# Mutating an antibody Fv against HypC

A methionine in a loop of the target lies against aromatic rings from the antibody's light chain. That target is the bacterial hydrogenase isoenzymes formation protein HypC, and the binder is an Fv made of VH and VL domains.

Target sequence: MCLAIPGKLISISGEEMERTGRVSFGGIIKEVSLALVPEAVEGDYVIVHVGAALSVVDEAEAEETFRYLEEMGELESLSPNPFPRDEDGEAEERA

Starting design: VH: QVQLVQSGAEVKKPGASVKVSCKASGYTFTGYIMHWVRQAPGQGLEWMGYIIPKSGNTKYHQNFKDRVTMTRDTSISTAYMELSRLRSDDTAVYYCARGASYDKSDRHGPYWGQGTTVTVSS VL: DIVMSQSPSSLSASVGDRVTITCKSSQSILFSPIDAYLLAWYQQKPGKSPKLLIYWASTLASGVPDRFSGSGSGTDFTLTISSLQPEDFATYYCQQAYSGYTFGQGTKLEIK

Computed backbone of the complex, before any changes:
């Protein structure tokens, strides 16, 4: 069971399987793959699982999803980097 | 409730063009990629390309790149596929198909239109 | 493009049989960010649109009976029907979604 986290797409780089984006999760910026969402554009909200965006959602859906995760206490468990460092498990890229 | 309703069958001569429509309902049209896939009689499925309805951007399989044009009209939630310089081996059923969603709820789709038979004969 | 090679091209079987259909991709279709193979299986009956059975190689689509299963790794993938039912006589296609969306040639499953 993995939770998908909504975030706002800030920027896009690359094409095809190398397509990536910087996504803001309440101000925390992470780089994720956008290979599965060629329809995503900057400013969209995306649902991210592990290291990839799986879908595009509108702002209302993103806000509702954040509120739901907050109510369940899931945001603290989601604070850990979905890309843990091999060496210490907490290293994350930050903007 | 998601429905993709395609235009009716077409009979064309070699050298002509055909434009198939796919009207979407039951979901936000601009939120999902629309694929086009064809199937010649007795043959397998052949992916032709897709259009991103929000932007109008397309990706075509190289076998169709010089003859296919995919467009959409977001005001009527309709996607179009036009194939030009038709040959007899373009005789097929042409499908539109909405991409699936893989979010954390239920997986939704893919959804397919009913198919449009295009017959090319001299 | 990534070529998907299915075998066999046709298969005769009886109700209750266990059948397997294989599909081989010309290159890796592993999508490493989520550790998933971007491989789907579809069922198509004459005159009907294709129906999704399996995605990400082994995940059963909603509403699909659990007698269907998918497996595989690397470039080799298998669809298994554990106990064939009368409604399972159809043509089956694999499809990759890693680069483009190409299909295998299909496997026609007929009643013996």
């Amino acid at each position: 069971m993995c939770l998908a986290i909504p975030g706002k797409l800030i920027s896009i780089s690359g094409e095809e399987m190398e397509r990536t984006g910087r996504v803001s999760f309440g101000g925390i910026i992470k780089e994720v793959s956008l290979a599965l969402v060629p329809e995503a554009v900057e400013g969209d909200y995306v649902i991210v699982h592990v290291g990839a965006a799986l879908s595009v959602v509108d702002e209302a859906e993103a806000e509702e999803t954040f509120r739901y995760l907050e109510e369940m206490g899931e945001l603290e468990s989601l604070s850990p980097n979905p890309f843990p460092r091999d060496e210490d498990g907490e290293a994350e890229e930050r903007a | 409730q998601v429905q993709l309703v395609q235009s009716g069958a077409e009979v064309k001569k070699p050298g002509a063009s055909v434009k198939v429509s796919c009207k979407a309902s039951g979901y936000t049209f601009t939120g999902y990629i629309m694929h086009w896939v064809r199937q010649a009689p007795g043959q397998g499925l052949e992916w032709m390309g897709y259009i991103i309805p929000k932007s109008g951007n397309t990706k075509y399989h190289q076998n169709f790149k010089d003859r296919v044009t995919m467009t959409r009209d977001t005001s009527i939630s309709t996607a179009y596929m036009e194939l030009s310089r038709l040959r007899s081996d373009d005789t097929a059923v042409y499908y539109c198909a909405r991409g699936a969603s893989y979010d954390k709820s239920d997986r939704h789709g893919p959804y397919w239109g009913q198919g449009t038979t295009v017959t090319v004969s001299s | 493009d990534i070529v998907m090679s299915q075998s066999p091209s046709s298969l005769s079987a009886s109700v209750g049989d266990r059948v397997t259909i294989t599909c081989k991709s010309s290159q890796s279709i592993l999508f490493s960010p989520i550790d998933a193979y971007l491989l789907a299986w579809y069922q198509q009956k004459p005159g009907k649109s294709p129906k999704l059975l399996i995605y990400w190689a082994s995940t059963l689509a909603s509403g699909v009976p659990d007698r269907f299963s998918g497996s595989g790794s690397g470039t080799d993938f298998t669809l298994t029907i554990s106990s064939l039912q009368p409604e399972d006589f159809a043509t089956y296609y694999c499809q990759q979604a890693y680069s483009g969306y190409t299909f295998g040639q299909g496997t026609k499953l007929e009643i013996k």

All structures and outcomes here are computed predictions, and none has been confirmed by experiment. Numbering runs sequentially along each chain and follows no antibody scheme. Binder residues are marked VH or VL, and numbered residues without that mark belong to HypC.

The methionine is Met17. In the starting complex, VL also touches Ser33, Ala35, Leu36, His49 and Ala52, while VH meets Pro38, Glu39, Val41 and Leu54 and pairs lysines with Glu16 and Asp44. Each trial makes one mutation in the baseline, the best design so far.

## Trial 1: VH K104N

Q: VH Lys104, in CDR-H3, has no lasting contact with HypC. Relative to the baseline, is the K104N variant predicted to be a tighter or a looser binder?

A: Neither; predicted affinity is about level, and lysine stays. The asparagine finds no steady partner either. VH Asp103 gains a hydrogen bond to Ser55 and VH Arg107 a salt bridge with Glu61, but VH Asp103 also nears the like-charged Glu61, which may offset those gains.

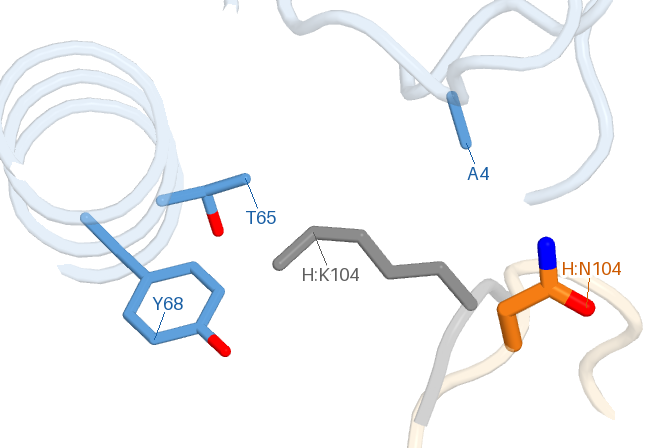
VH K104N, with the old side chain in gray, the new one in orange, and target Ala4, Thr65 and Tyr68 in blue. Here and below, any dashes link polar atoms that lie close in one sampled model; the text goes by what most predictions agree on, which may be fewer bonds.

## Trial 2: VL Y98A

Q: VL Tyr98, in CDR-L3, rests against Met17. Is the Y98A variant expected to bind less well than the baseline?

A: Yes, less well in the prediction, so tyrosine stays. Alanine only grazes Met17, the binder shifts, and VL Phe31 picks up Ser33. A methyl group probably cannot replace the broad surface that a ring offers methionine.

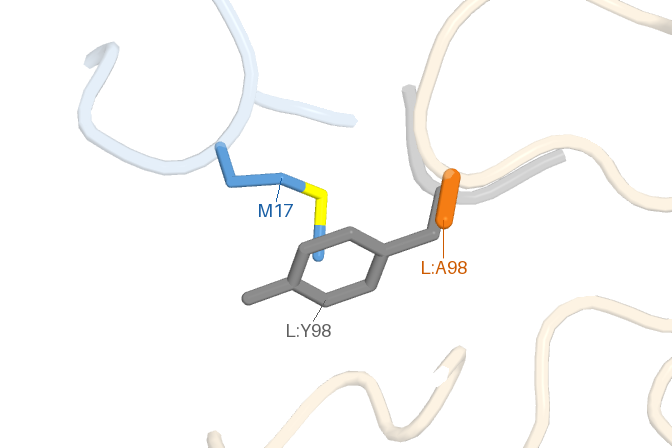
VL Y98A beside target Met17.

## Trial 3: VL F31W

Q: VL Phe31, in CDR-L1, nestles among Met17, Ala35, Leu36 and Ala52. Will HypC be bound less tightly in the model after F31W?

A: Yes, the modelled binding is far weaker, and phenylalanine remains. No reliable arrangement of the complex emerges, so there are no new contacts to read. Tryptophan's double ring may be too bulky for this nonpolar patch.

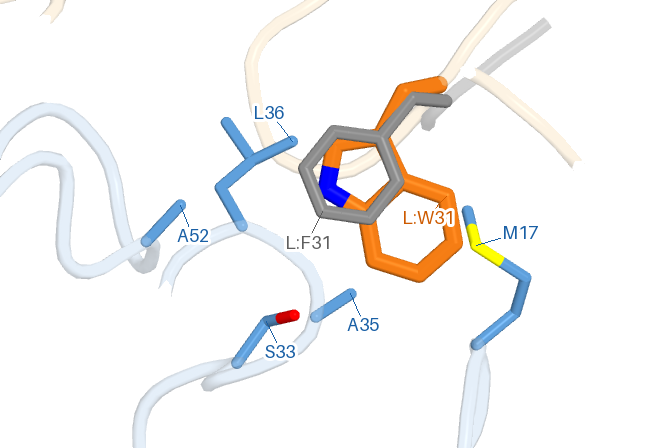
VL F31W with target Met17, Ser33, Ala35, Leu36 and Ala52.

## Trial 4: VL I34Y

Q: VL Ile34, also in CDR-L1, leans on His49. Is predicted binding lower or higher after I34Y?

A: Lower, and the mutation is dropped. Tyrosine reaches Leu36, His49, Val50, Ala52 and Leu54 and hydrogen-bonds to the backbone of His49 and Ala52, while VL Pro33 loses Ser33. Fitting the large ring may disturb the loop, so a longer list of contacts need not mean a better interface.

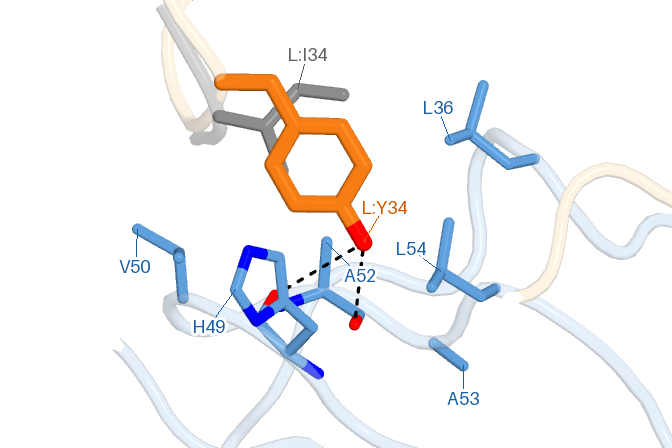
VL I34Y among target Leu36, His49, Val50, Ala52 and Leu54.

## Trial 5: VL I34L

Q: I34L replaces VL Ile34, against His49, with its isomer. Is this variant computed to be a tighter or a looser binder than the baseline?

A: Neither; computed affinity is about the same, and isoleucine stays. Leucine keeps His49 and adds Ala52, and VH Asp103 gains a hydrogen bond to Ser55. In this baseline, a nonpolar side chain of equal size seems to be tolerated.

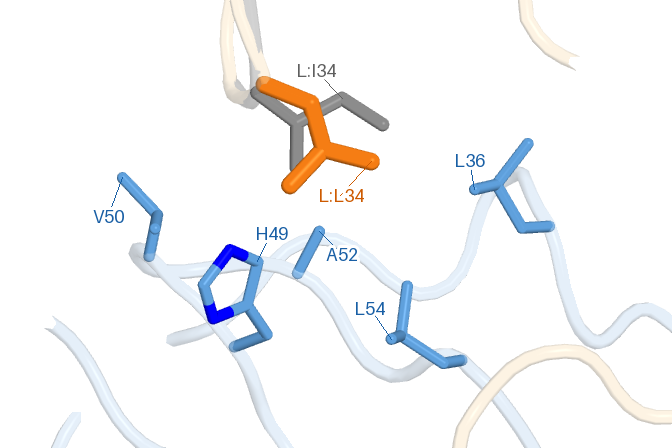
VL I34L near target Leu36, His49, Val50, Ala52 and Leu54.

## Trial 6: VL Y98F

Q: Y98F removes the hydroxyl from VL Tyr98, which lies on Met17. Is the variant predicted to bind less well than the baseline?

A: No, about as well, and the baseline stands. Phenylalanine still covers Met17, and the bond from VH Asp103 to Ser55 appears again. Read alongside Y98A, this suggests that the ring matters and the hydroxyl is dispensable.

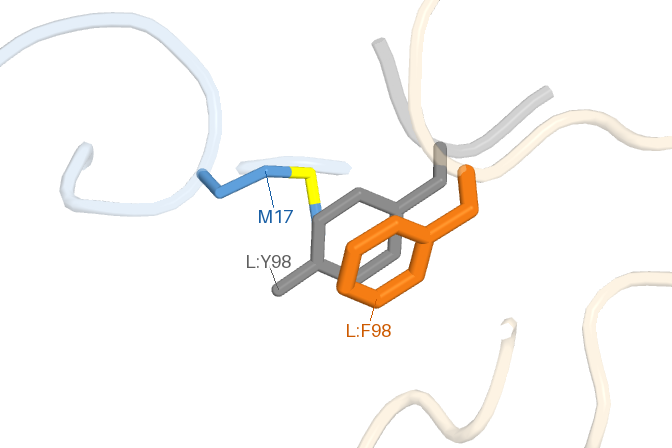
VL Y98F beside target Met17.

## Trial 7: VH I52H

Q: VH Ile52, in CDR-H2, sits against Pro38 and Glu39. Should we expect HypC to be bound less tightly after I52H?

A: Yes, far less tightly by prediction, so isoleucine is kept. The variant cannot be placed on HypC with confidence. A flat, polar imidazole is plausibly a poor substitute for a branched hydrocarbon fitted against proline.

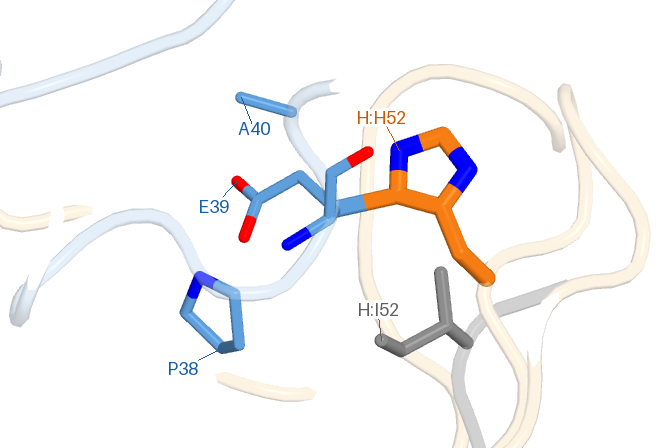
VH I52H with target Pro38, Glu39 and Ala40.

## Trial 8: VH K104G

Q: K104G strips the side chain from VH Lys104, which has no steady partner on HypC. Is computed binding lower or higher afterward?

A: Higher, and VH K104G joins the baseline. Glycine itself only brushes Met1, but VH Asp103 now lies against Ser55 and hydrogen-bonds to it, and VH Arg107 forms a salt bridge with Glu61. K104N makes similar bonds without benefit, so glycine's small size or backbone freedom probably helps the loop settle.

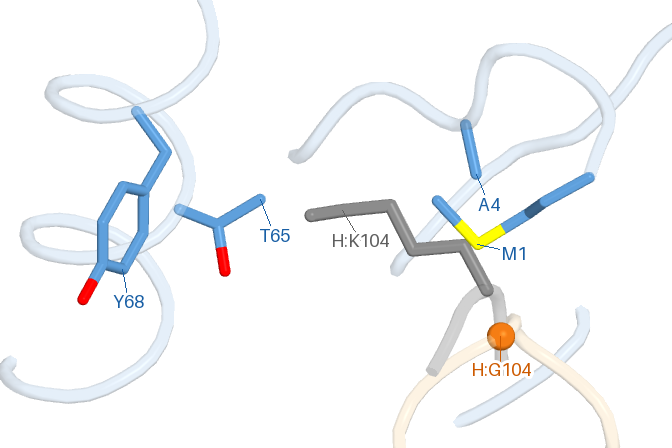
VH K104G with target Met1, Ala4, Thr65 and Tyr68.

## Trial 9: VL I34L

Q: In the baseline carrying VH K104G, VL Ile34 touches both His49 and Ala52. Is the I34L variant of this design predicted to be a tighter or a looser binder?

A: Looser, so isoleucine stays. Leucine holds both contacts and adds Leu54, but VL Pro33 loses a backbone-to-backbone hydrogen bond with Gly51. The same mutation is neutral in trial 5, which suggests that the loop's present fit is more sensitive to where the side chain branches.

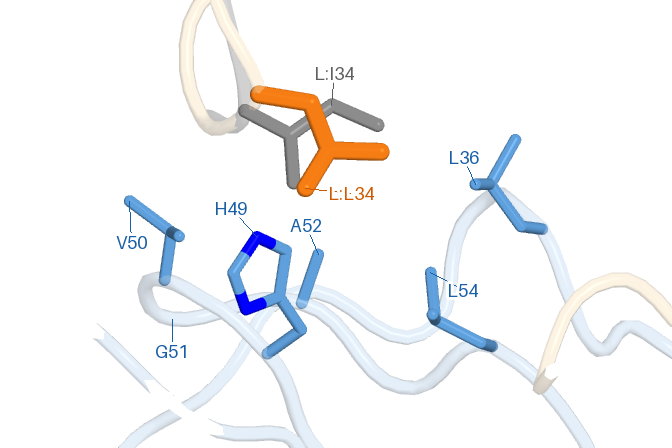
VL I34L near target His49, Gly51, Ala52 and Leu54.

## Trial 10: VL I34N

Q: I34N puts a polar amide where VL Ile34 meets His49 and Ala52. Does the modelled variant bind less well than the baseline?

A: Yes, it is predicted to bind less well and is set aside. Asparagine touches Val50 instead. VL Pro33 loses Ser33 and its bond to Gly51, and VH Asp103 loses Ile47. Along with the tyrosine and leucine results, this implies that isoleucine's shape and nonpolar character both help seat the loop.

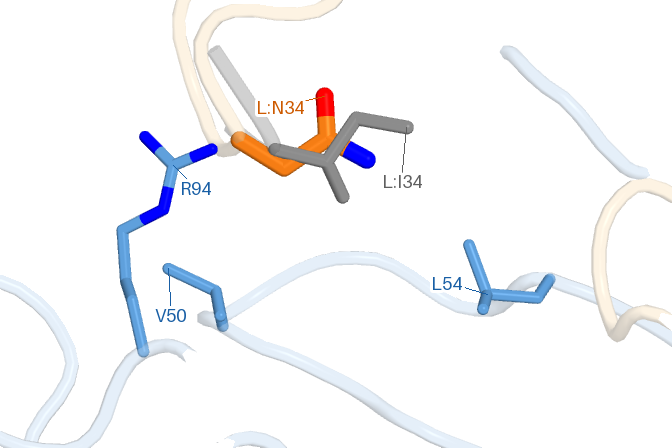
VL I34N with target Val50, Leu54 and Arg94, the old binder overlaid on the new pose.

## Trial 11: VL F31V

Q: F31V puts a short, branched side chain where VL Phe31 contacts Met17, Ala35, Leu36 and Ala52. Will HypC be held less tightly in the prediction?

A: Yes, predicted binding is far weaker, and the baseline is unchanged. No dependable binding position is found. Valine is probably too short to span the patch that the ring covers.

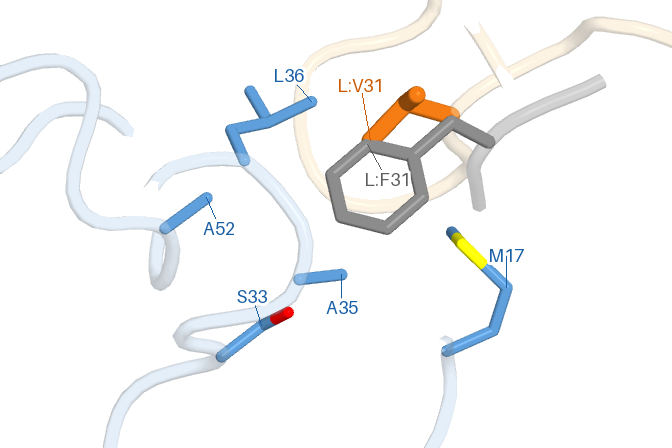
VL F31V with target Met17, Ser33, Ala35, Leu36 and Ala52.

## Trial 12: VL F31L

Q: F31L offers leucine to the same patch under VL Phe31. Is modelled binding lower or higher after this mutation?

A: Much lower, so phenylalanine stays. Leucine keeps Ala35 and Leu36 but misses Met17 and Ala52. VL Pro33 also loses its bond to Gly51, and VL Ile34 leaves His49. With tryptophan and valine faring badly too, the patch appears to need the size and shape of a phenyl ring.

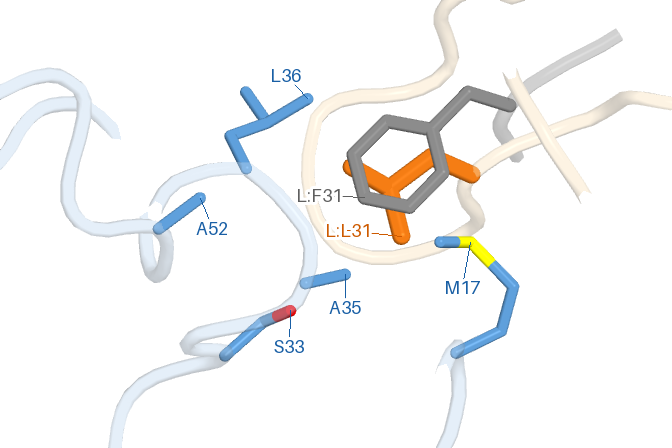
VL F31L with target Met17, Ser33, Ala35, Leu36 and Ala52.

## Trial 13: VH D106Q

Q: VH Asp106, in CDR-H3, makes no consistent contact with HypC. Relative to the baseline, is the D106Q variant expected to be a tighter or a looser binder?

A: Tighter by prediction, and VH D106Q is carried forward. Glutamine scarcely reaches Met1, but the loop's contacts change. VH Tyr102 gains Met1, Leu54 and a backbone hydrogen bond to Ser55, while VH Asp103 gives up Ile47, Leu54 and its own bond to Ser55. The benefit may come from this rearrangement, or from removing a negative charge near an acidic target.

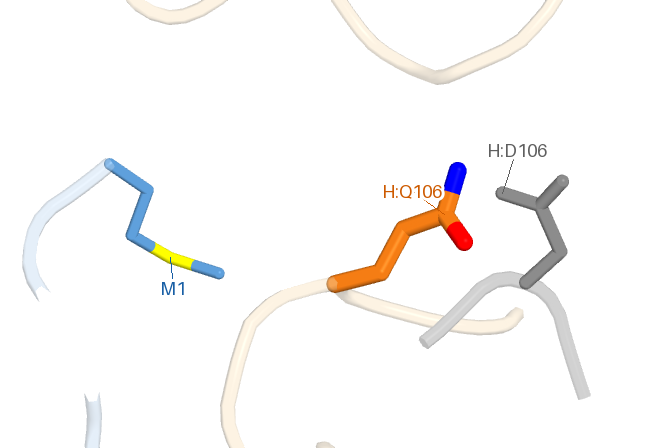
VH D106Q with target Met1, the old binder overlaid on the new pose.

## Trial 14: VH G104V

Q: VH Gly104 now shares a backbone-to-backbone hydrogen bond with Ala4. Is the G104V variant computed to bind less well than the baseline?

A: Yes, less well, and glycine is retained. Valine lacks that bond and only skims Leu54. VH Tyr102 gains Leu36 but loses Met1 and its bond to Ser55, and VL Trp56 in CDR-L2 also loses Met1. A branched side chain likely obstructs the close approach that glycine allows.

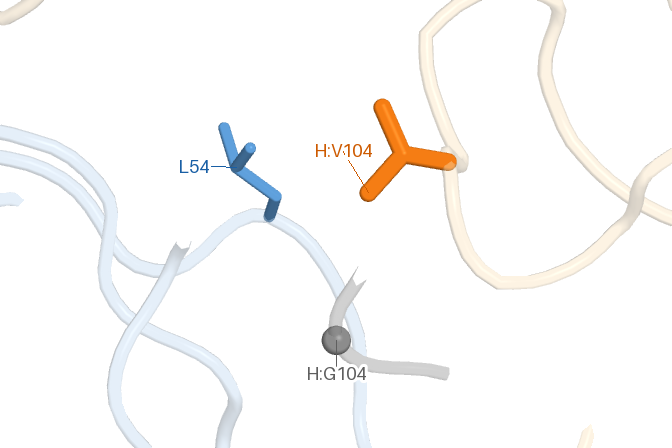
VH G104V with target Leu54, the old binder overlaid on the new pose.

## Trial 15: VH Y102W

Q: VH Tyr102, in CDR-H3, lies against Met1, Leu54 and Ser55, with a backbone hydrogen bond to the serine. Is HypC predicted to be bound less tightly after Y102W?

A: No, about equally tightly, and tyrosine stays. Tryptophan preserves the Leu54 contact and the hydrogen bond, while VL Trp56 trades Met1 for Cys2. Either ring seems adequate when those interactions with Leu54 and Ser55 survive.

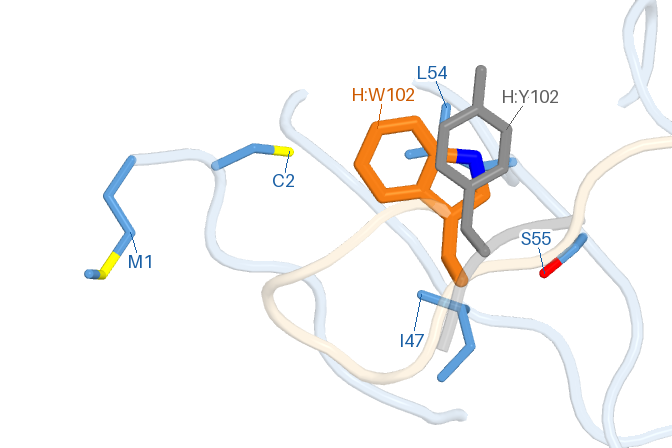
VH Y102W among target Met1, Cys2, Ile47, Leu54 and Ser55.

## Trial 16: VL Y55F

Q: VL Tyr55, a framework residue, makes only glancing contact with Met1. Is expected binding lower or higher after Y55F?

A: Neither; it is essentially the same, and the baseline stands. Phenylalanine has no persistent contact with HypC, and both VH Tyr102 and VL Trp56 lose Met1. As in the previous trial, contact with the target's first residue appears to count for little.

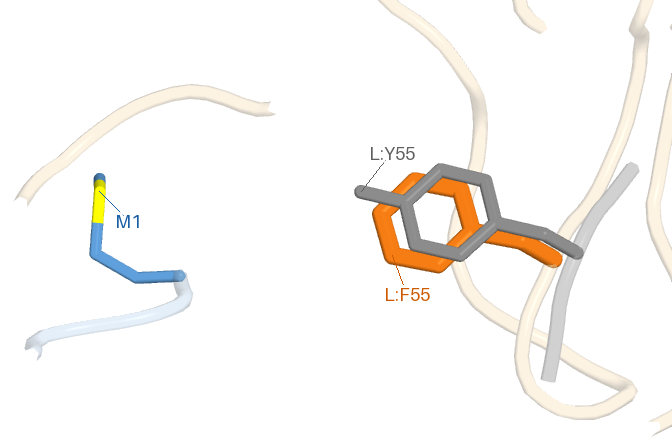
VL Y55F near target Met1.

## Trial 17: VH K54I

Q: VH Lys54, in CDR-H2, forms a salt bridge with Asp44. Is the K54I variant predicted to be a tighter or a looser binder than the baseline?

A: Far looser, so lysine stays. Isoleucine touches Val41 but cannot pair with Asp44. VH Tyr102 also loses Met1, and VL Pro33 no longer rests against Gly51. The new nonpolar contact probably falls well short of replacing the charge pair.

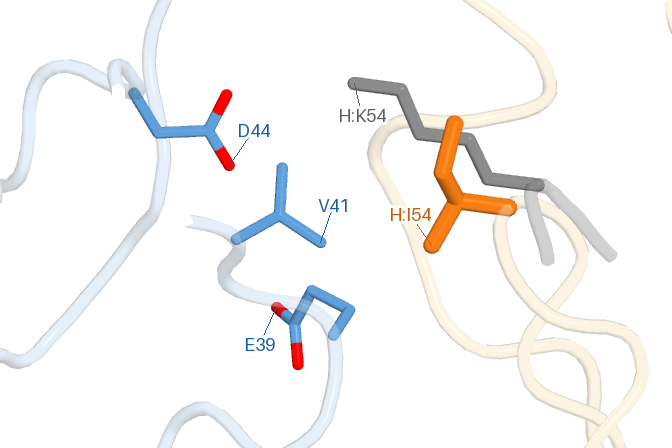
VH K54I with target Glu39, Val41 and Asp44.

## The resulting design: VH K104G+D106Q

The best design overall carries VH K104G+D106Q and leaves VL unchanged. It is predicted to bind far better than the starting design, and its interface is modelled with confidence.

Final design: VH: QVQLVQSGAEVKKPGASVKVSCKASGYTFTGYIMHWVRQAPGQGLEWMGYIIPKSGNTKYHQNFKDRVTMTRDTSISTAYMELSRLRSDDTAVYYCARGASYDGSQRHGPYWGQGTTVTVSS VL: DIVMSQSPSSLSASVGDRVTITCKSSQSILFSPIDAYLLAWYQQKPGKSPKLLIYWASTLASGVPDRFSGSGSGTDFTLTISSLQPEDFATYYCQQAYSGYTFGQGTKLEIK

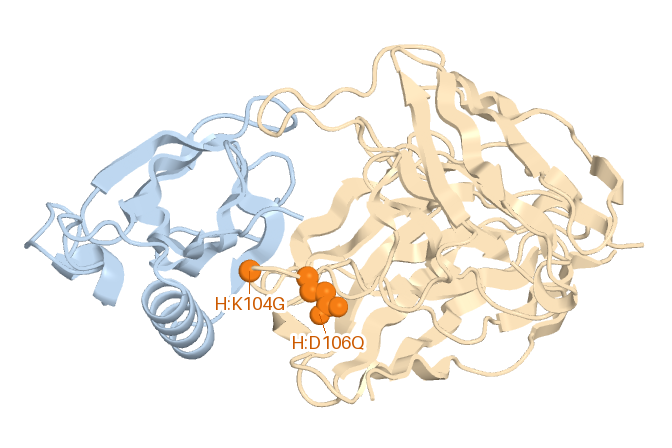
The whole final complex, with HypC in pale blue, the binder in pale orange and the VH K104G+D106Q positions as orange spheres.

## What HypC wants from a binder

On VL, the predictions favor closely fitted nonpolar side chains. VL position 31 needs phenylalanine against Met17, Ala35, Leu36 and Ala52. VL position 34 does best with isoleucine against His49 and Ala52, beside the backbone bond from VL Pro33 to Gly51. VL position 98 calls for a ring on Met17, either tyrosine or phenylalanine.

On VH, they favor isoleucine at position 52 against Pro38 and Glu39, and lysine at position 54 paired with Asp44. In CDR-H3 they favor tyrosine or tryptophan at 102 over Leu54, glycine at 104 near Ala4, and glutamine over aspartate at 106. Neither of the last two positions starts with a steady contact, so such loop residues deserve attention.

Other contacts complete the modelled interface but are not tested by mutation: VH Ile33 with Pro38 and Glu39, VH Lys59 with Glu16, and VL Trp56 with Met1, His49 and Leu54.

The predictions argue most strongly against resizing VL Phe31, putting histidine at VH 52, or trading the charge of VH Lys54 for a hydrocarbon. They also disfavor removing the ring at VL 98, placing a bulky or polar residue at VL 34, and crowding VH 104 with valine.